# Side chains at the interface between a minibinder and a bacterial Zn peptidase

The starting design was a 91-residue minibinder that laid its second helix across a largely helical surface of its target, a bacterial Zn peptidase.

Target sequence: MMTTVKSVIEQHGSSAPVNIEQMIRDLGIELDKEAKLSPEISGQIEMLENDTYKISANGDHHYYRRRFTMAHELAHYILHRDLIGRGLDDNQMYRSTVAGNFYNPRVQPSHEIEANQLAADLLVPGKVLRKLWESGERNLEKLAKQFQVSKSAMEIRLKTLNLK

Starting binder: MLLDPDDPDYNPQERFAARLVQIAIRVFKKFGYTERQIDYGLLDVLQVLDDMLERIPGGPSREELLQAVLRDVRKNGSPEMAEEVKREVAK

Predicted complex (target, then binder):
């Protein structure tokens, strides 16, 4: 169970790009990677009737952005599962409005920052990035493309790993 | 990209987006966030801004860019912080 989560992450995290879609599916989580959501909503995670989970990413967004969204929602599954409720108001834990309000009042800003940190760890494994960096690859665009993340996400990752 | 408002290759929309990000950084710092928290707090909005700048025909409006940044500051910070960003932008 916990071994399953850790082993799934390790299985997919040894190369780039990380197959975040298969990682989610291997954990038994439903995925709608092209969900029809309001323009202001990047994605969501919800608990289903059978106590399984579904991640949705807004189909109108660029694929690299959707990959980050999927990793972000998976991070909530891993770190904040107790906040992913059942029922109308609890089904959409991390959906925000245009005004930036959370649908789930128990969600705090620290939860979002933690989820972003883990999402970056999942999509851009430090071991893989450091190996490429130390082998001589310094081109930001090429690194971002190899991990299939935005250039901005890669720049932040390099900074937080103290490589740049 | 949007972390360097002085990039000489930025068009006006890119320059404004970078200015908004720098204002947001200053506000997070004022409210006691660490550099690491700020980096991860900005991670999503930087991707949002990159996507808007790339995919919107003719580019996003200044208001659209502002609302994206304000949404992120509310989510990763607080409504009070988002109001501070608005005040700083108005200067």
């Amino acid at each position: 169970m916990m071994t399953t989560v850790k082993s799934v992450i390790e299985q997919h995290g040894s190369s780039a790009p990380v197959n975040i879609e298969q990682m989610i599916r291997d954990l038994g989580i439903e995925l709608d990677k092209e969900a029809k959501l309001s323009p202001e909503i990047s994605g969501q995670i919800e608990m289903l009737e059978n106590d399984t989970y579904k991640i949705s990413a807004n189909g109108d967004h660029h694929y690299y952005r959707r990959r980050f969204t999927m990793a972000h929602e998976l991070a909530h599954y891993i770190l904040h599962r107790d906040l992913i409720g059942r029922g109308l108001d609890d089904n959409q834990m991390y959906r925000s409005t245009v005004a930036g309000n959370f649908y789930n009042p128990r969600v705090q800003p620290s939860h979002e920052i933690e989820a972003n940190q883990l999402a970056a760890d999942l999509l851009v494994p430090g071991k893989v990035l450091r190996k490429l960096w130390e082998s001589g690859e310094r081109n930001l665009e090429k690194l971002a493309k190899q991990f299939q993340v935005s250039k901005s996400a890669m720049e932040i990752r390099l900074k937080t790993l103290n490589l740049k | 990209m949007l972390l360097d408002p002085d990039d000489p290759d930025y068009n006006p929309q890119e320059r404004f987006a970078a200015r908004l990000v720098q204002i947001a950084i200053r506000v997070f710092k004022k409210f006691g966030y660490t550099e690491r928290q700020i980096d991860y707090g900005l991670l999503d909005v930087l991707q949002v801004l990159d996507d808007m700048l790339e995919r919107i025909p003719g580019g996003p409006s200044r208001e659209e860019l502002l609302q994206a940044v304000l949404r992120d500051v509310r989510k990763n910070g607080s409504p009070e912080m988002a109001e501070e960003v608005k005040r700083e932008v108005a200067k």

Along helix 2, binder Glu35 and Asp39 paired with target Lys159, binder Leu43 rested against target Phe68, Ala153 and Ile156, and binder Asp51 paired with target Arg65. Helix 3 reached target Glu112 and Ile113. All structures and binding effects described here were computed, not measured. Each variant was built on, and compared with, the best design so far, called the incumbent.

## Helix 3 and the ends of helix 2

The first variant, p.Lys75Arg, replaced a binder lysine that lay against target Phe102 and Glu112. The change seemed not to matter for predicted binding. Arginine formed a salt bridge with Glu112 but left Phe102, perhaps an even trade.

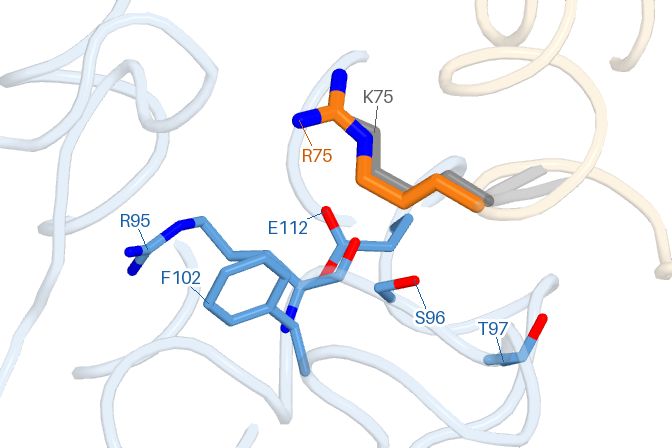
The p.Lys75Arg change, with the old side chain gray, the new one orange, and target residues including Phe102 and Glu112 blue. Dashes in these pictures mark polar contacts in a single prediction; the text goes by what most predictions agree on, which may be fewer bonds.

The p.Arg74Gly change removed a side chain that only grazed target Ala99, Gly100 and Phe102. It was expected to leave affinity intact. Glycine made no lasting contact, while binder Tyr40 gained contacts with target Ala120 and Ile156. The arginine had probably contributed little.

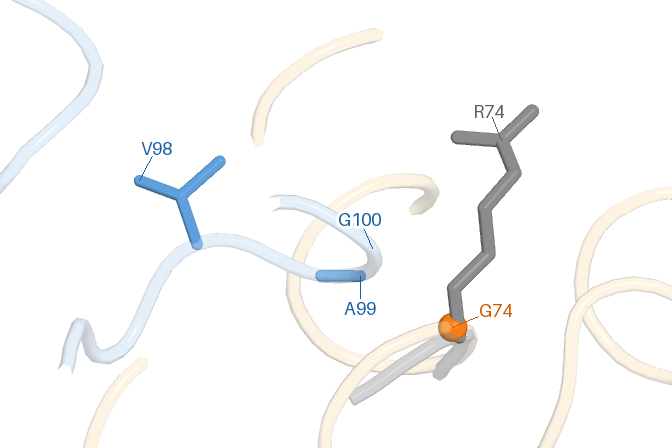
The p.Arg74Gly change beside target Val98, Ala99 and Gly100.

In helix 2, p.Arg55Ser replaced an arginine that touched target His62 and hydrogen-bonded to the backbone of target Asp60. It had no appreciable effect on modelled binding. Serine fell short of the target, and binder Lys75 lost target Phe102, suggesting that these contacts were dispensable.

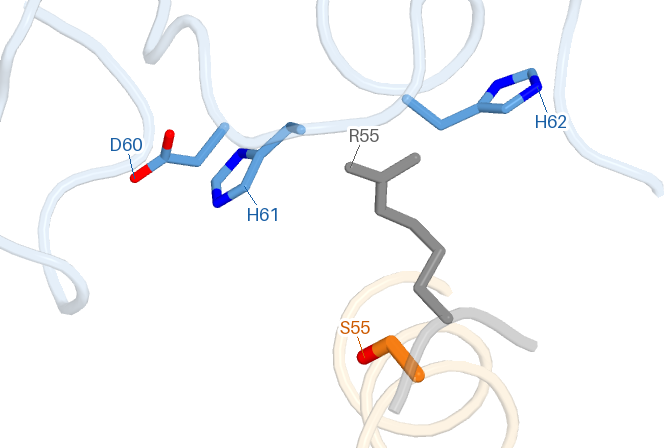
The p.Arg55Ser change beside target Asp60, His61 and His62.

The p.Glu35Asp change shortened an acid that formed a salt bridge with target Lys159. In this model, the binder appeared no better or worse at binding. Aspartate lost the bridge, but binder Asp39, paired with the same lysine, may have sufficed. The starting design remained the incumbent.

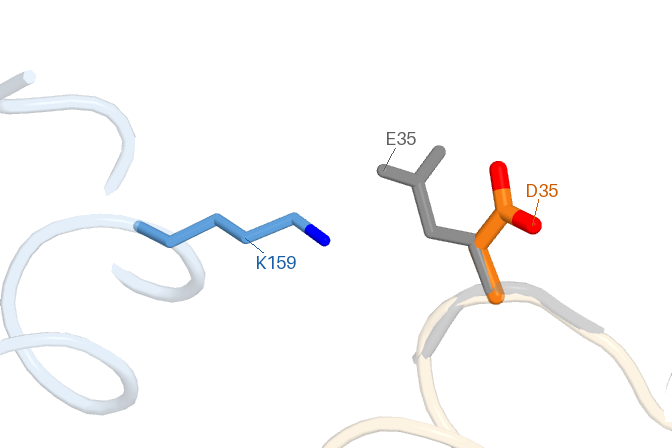
The p.Glu35Asp change beside target Lys159.

## The face of helix 2 and neighboring helix 3

The p.Asp44Trp change replaced an aspartate that only brushed target Phe68 and Asn116. It seemed to help predicted binding, and this variant became the incumbent. Tryptophan settled against target Ser42, Phe68, Thr69 and His72. Its broad indole ring probably filled space that the small, charged aspartate had left open beside the target's aromatic side chains.

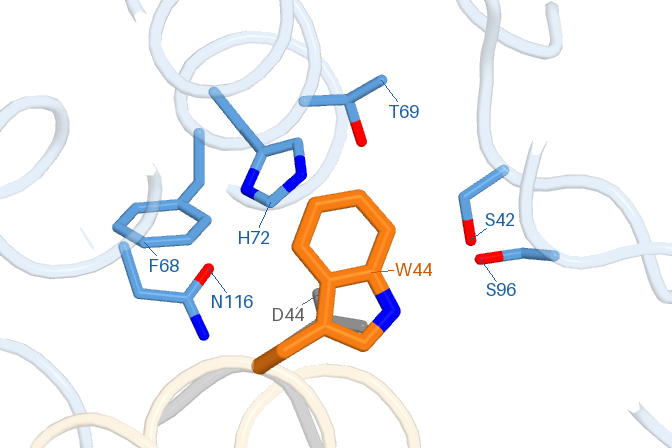
The p.Asp44Trp change among target Ser42, Phe68, Thr69 and His72.

On this background p.Lys75Arg was tried again, with the lysine now hydrogen-bonded to target Ser96 and salt-bridged to target Glu112. Affinity was expected to stay about the same, and the change was not kept. Arginine lost the hydrogen bond but preserved the bridge, so either positive side chain apparently served.

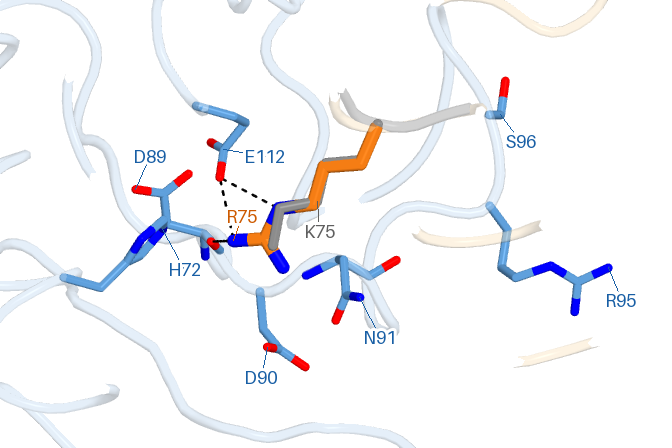
The p.Lys75Arg change near target Arg95, Ser96 and Glu112.

The p.Gln47Asn change shortened an amide lying against target Phe68 and Ala153. It made no real difference to computed binding and was set aside. Asparagine kept Phe68 and hydrogen-bonded to target Ser150, while binder Tyr40 lost its hydrogen bond to target Thr160. Gains and losses may have cancelled.

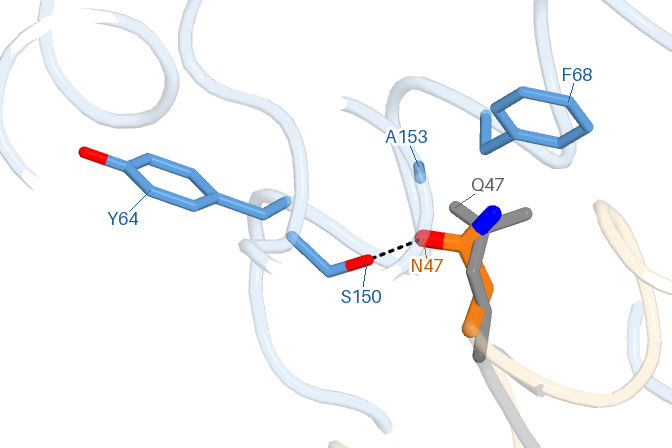
The p.Gln47Asn change near target Phe68, Ser150 and Ala153.

The p.Tyr40Asn change removed a ring that lay against target Asn116, Gln117 and Thr160, with hydrogen bonds to target Arg157 and Thr160. The modelled binder appeared to bind about as well, so the incumbent stood. Asparagine retained a backbone hydrogen bond to Asn116, touched target Ile113 and hydrogen-bonded to Gln117. Binder Leu43 also gained target Ala120, and together these contacts may have compensated for the ring.

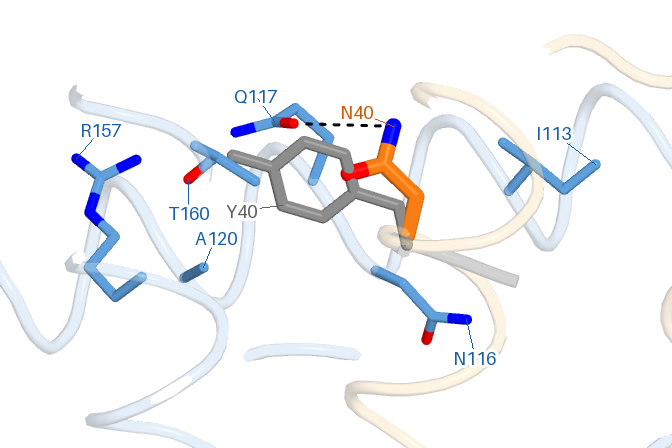
The p.Tyr40Asn change among target Ile113, Asn116, Gln117 and Thr160.

The p.Asp50Glu change lengthened an acid that hydrogen-bonded to target Ser152. Predicted binding seemed to benefit, and the change joined Trp44 in the incumbent. Glutamate bonded to both the side chain and the backbone of Ser152, probably because the extra methylene gave its carboxylate more reach. Nearby, binder Gln47 gained a hydrogen bond to target Ser150, while binder Leu46 lost contact with Ser152.

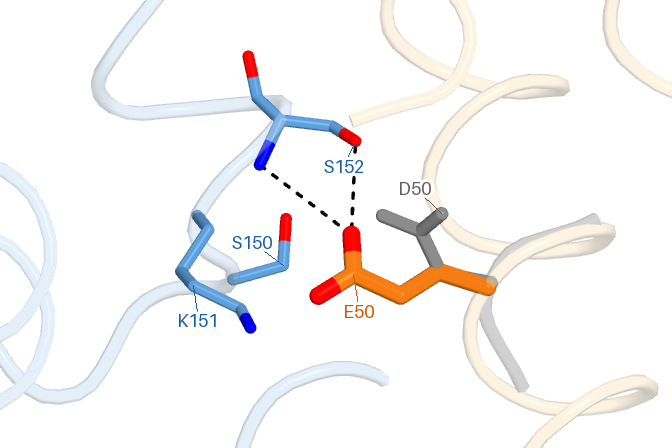
The p.Asp50Glu change beside target Ser150, Lys151 and Ser152.

The p.Asp51Asn change neutralized the aspartate that formed a salt bridge with target Arg65. It was expected to lower affinity and was discarded. Asparagine only skimmed target His62 and Arg65. Because asparagine and aspartate are nearly the same size, the missing charge was the likely cause.

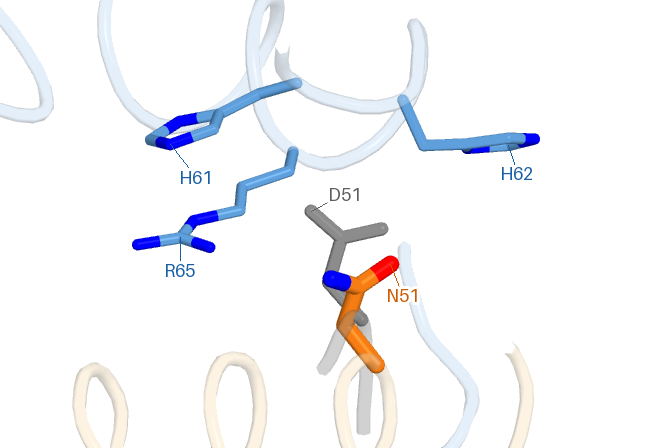
The p.Asp51Asn change beside target His61, His62 and Arg65.

In helix 3, p.Lys75Ile replaced the lysine paired with target Glu112. It weakened modelled binding and was not kept. Isoleucine still touched the glutamate but could form no salt bridge. Since arginine had been tolerated, this position appeared to need a positive charge.

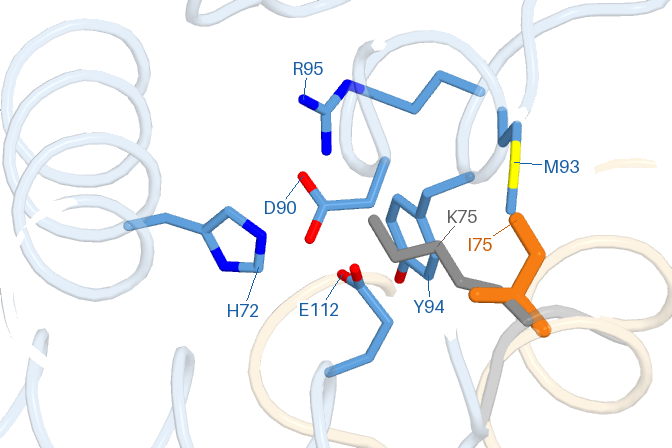
The p.Lys75Ile change near target Tyr94, Arg95 and Glu112.

The p.Tyr40Gln change replaced the tyrosine lying against target Asn116, Gln117 and Thr160. In this model, it appeared to leave the binder worse at binding, so tyrosine stayed. Glutamine made the same contacts as the tolerated asparagine, so these did not explain the result. Binder Asp39 did lose contact with target Ile156 and Thr160, but the incumbent had also changed between the two variants.

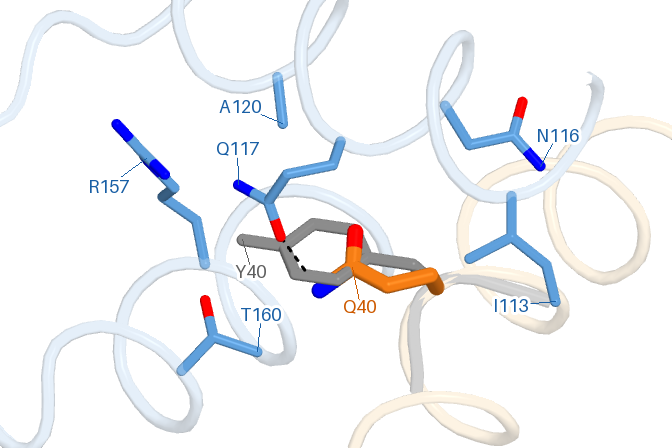
The p.Tyr40Gln change among target Ile113, Asn116, Gln117 and Thr160.

The p.Asn76Phe change replaced a helix 3 asparagine that touched target Ile113. It seemed to help computed binding and was carried forward with Trp44 and Glu50. Phenylalanine spread across target Glu112, Ile113 and Asn116, plausibly burying more of that helix than the small polar amide had. Binder Trp44 also gained Asn116, and binder Arg71 reached target Glu40.

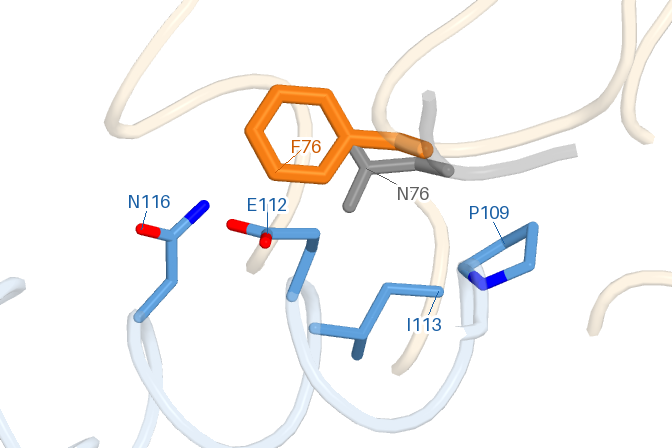
The p.Asn76Phe change beside target Pro109, Glu112, Ile113 and Asn116.

Back in helix 2, p.Val48Trp enlarged a residue resting on target Arg65. Affinity was expected to fall, and valine was retained. Tryptophan kept Arg65 and added target Glu40 and Val98, yet binder Trp44 lost target Asn116. The bulky ring may have disturbed the fit of its neighbor one helical turn away.

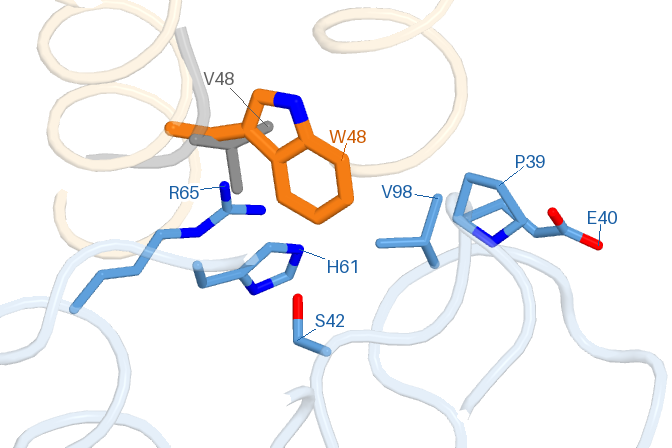
The p.Val48Trp change near target Glu40, Arg65 and Val98.

The p.Trp44Tyr change exchanged the ring that now lay against target Ser42, Phe68, His72 and Asn116. It weakened predicted binding, and the incumbent stood. Tyrosine kept Phe68 and hydrogen-bonded to target Ser42 and Thr69, but no longer reached His72 or Asn116. The breadth of the indole apparently mattered more than added hydrogen bonds.

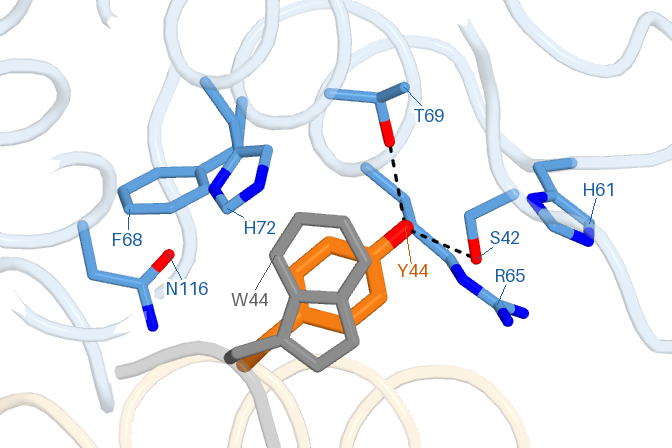
The p.Trp44Tyr change among target Ser42, Phe68, Thr69 and His72.

## The amino-terminal loop

The p.Leu2Arg change replaced a loop leucine that leaned on target Ile156. In this model, the binder appeared far worse at binding, and the change was dropped. Arginine found no stable contact, and distant binder Arg55 lost its hydrogen bond to target Asp60. A charged group probably suited this nonpolar spot poorly, although the contacts alone did not explain so large a loss.

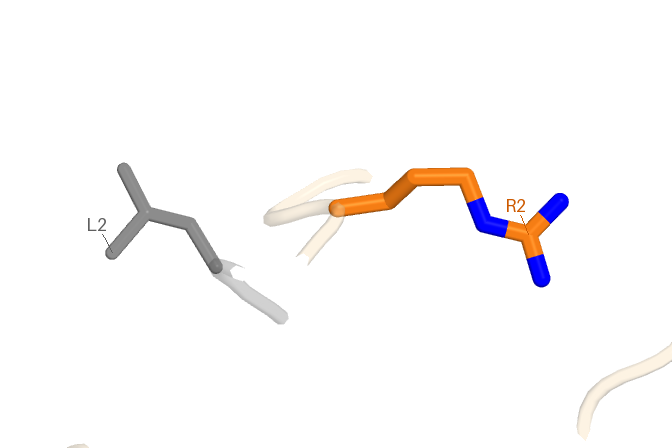
The p.Leu2Arg change, with the old binder laid onto the new pose and no target residue close enough to draw.

## Helix 2 beside target His62 and Arg65

The p.Asp51Ala change truncated an aspartate that paired with target Arg65 and now also hydrogen-bonded to the backbone of target His62. It seemed to hurt predicted binding and was not kept. Alanine had no persistent contact with the target. As with asparagine, loss of the charge pair was the likely reason.

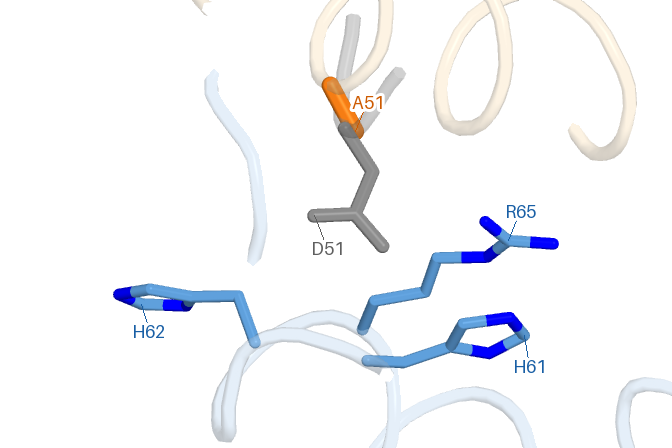
The p.Asp51Ala change beside target His61, His62 and Arg65.

## The whole interface

The best design carried p.Asp44Trp/p.Asp50Glu/p.Asn76Phe. It was predicted to bind far better than the start, and its interface was modelled with confidence.

Final binder: MLLDPDDPDYNPQERFAARLVQIAIRVFKKFGYTERQIDYGLLWVLQVLEDMLERIPGGPSREELLQAVLRDVRKFGSPEMAEEVKREVAK

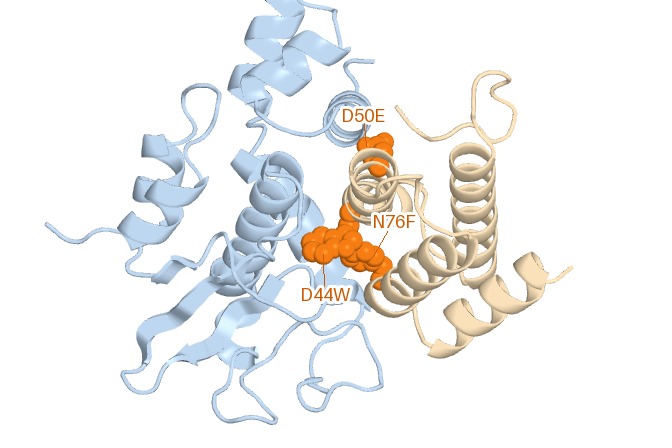
The final complex, with the target pale blue, the binder pale orange, and the side chains of p.Asp44Trp/p.Asp50Glu/p.Asn76Phe as orange spheres.

Against this target, the predictions favored large aromatic side chains at binder positions 44 and 76: tryptophan against target Phe68 and His72, and phenylalanine across target Glu112, Ile113 and Asn116. They also favored glutamate at binder position 50 for target Ser152, aspartate at 51 for target Arg65, lysine or arginine at 75 for target Glu112, and a nonpolar leucine at 2 for target Ile156. Binder position 40 accepted tyrosine or asparagine, and the changes tried at 35, 47, 55 and 74 mattered little.

The predictions disfavored removing the charge at binder position 51 or 75, and placing glutamine at 40, tyrosine at 44 or bulky tryptophan at 48. They weighed most heavily against arginine at position 2.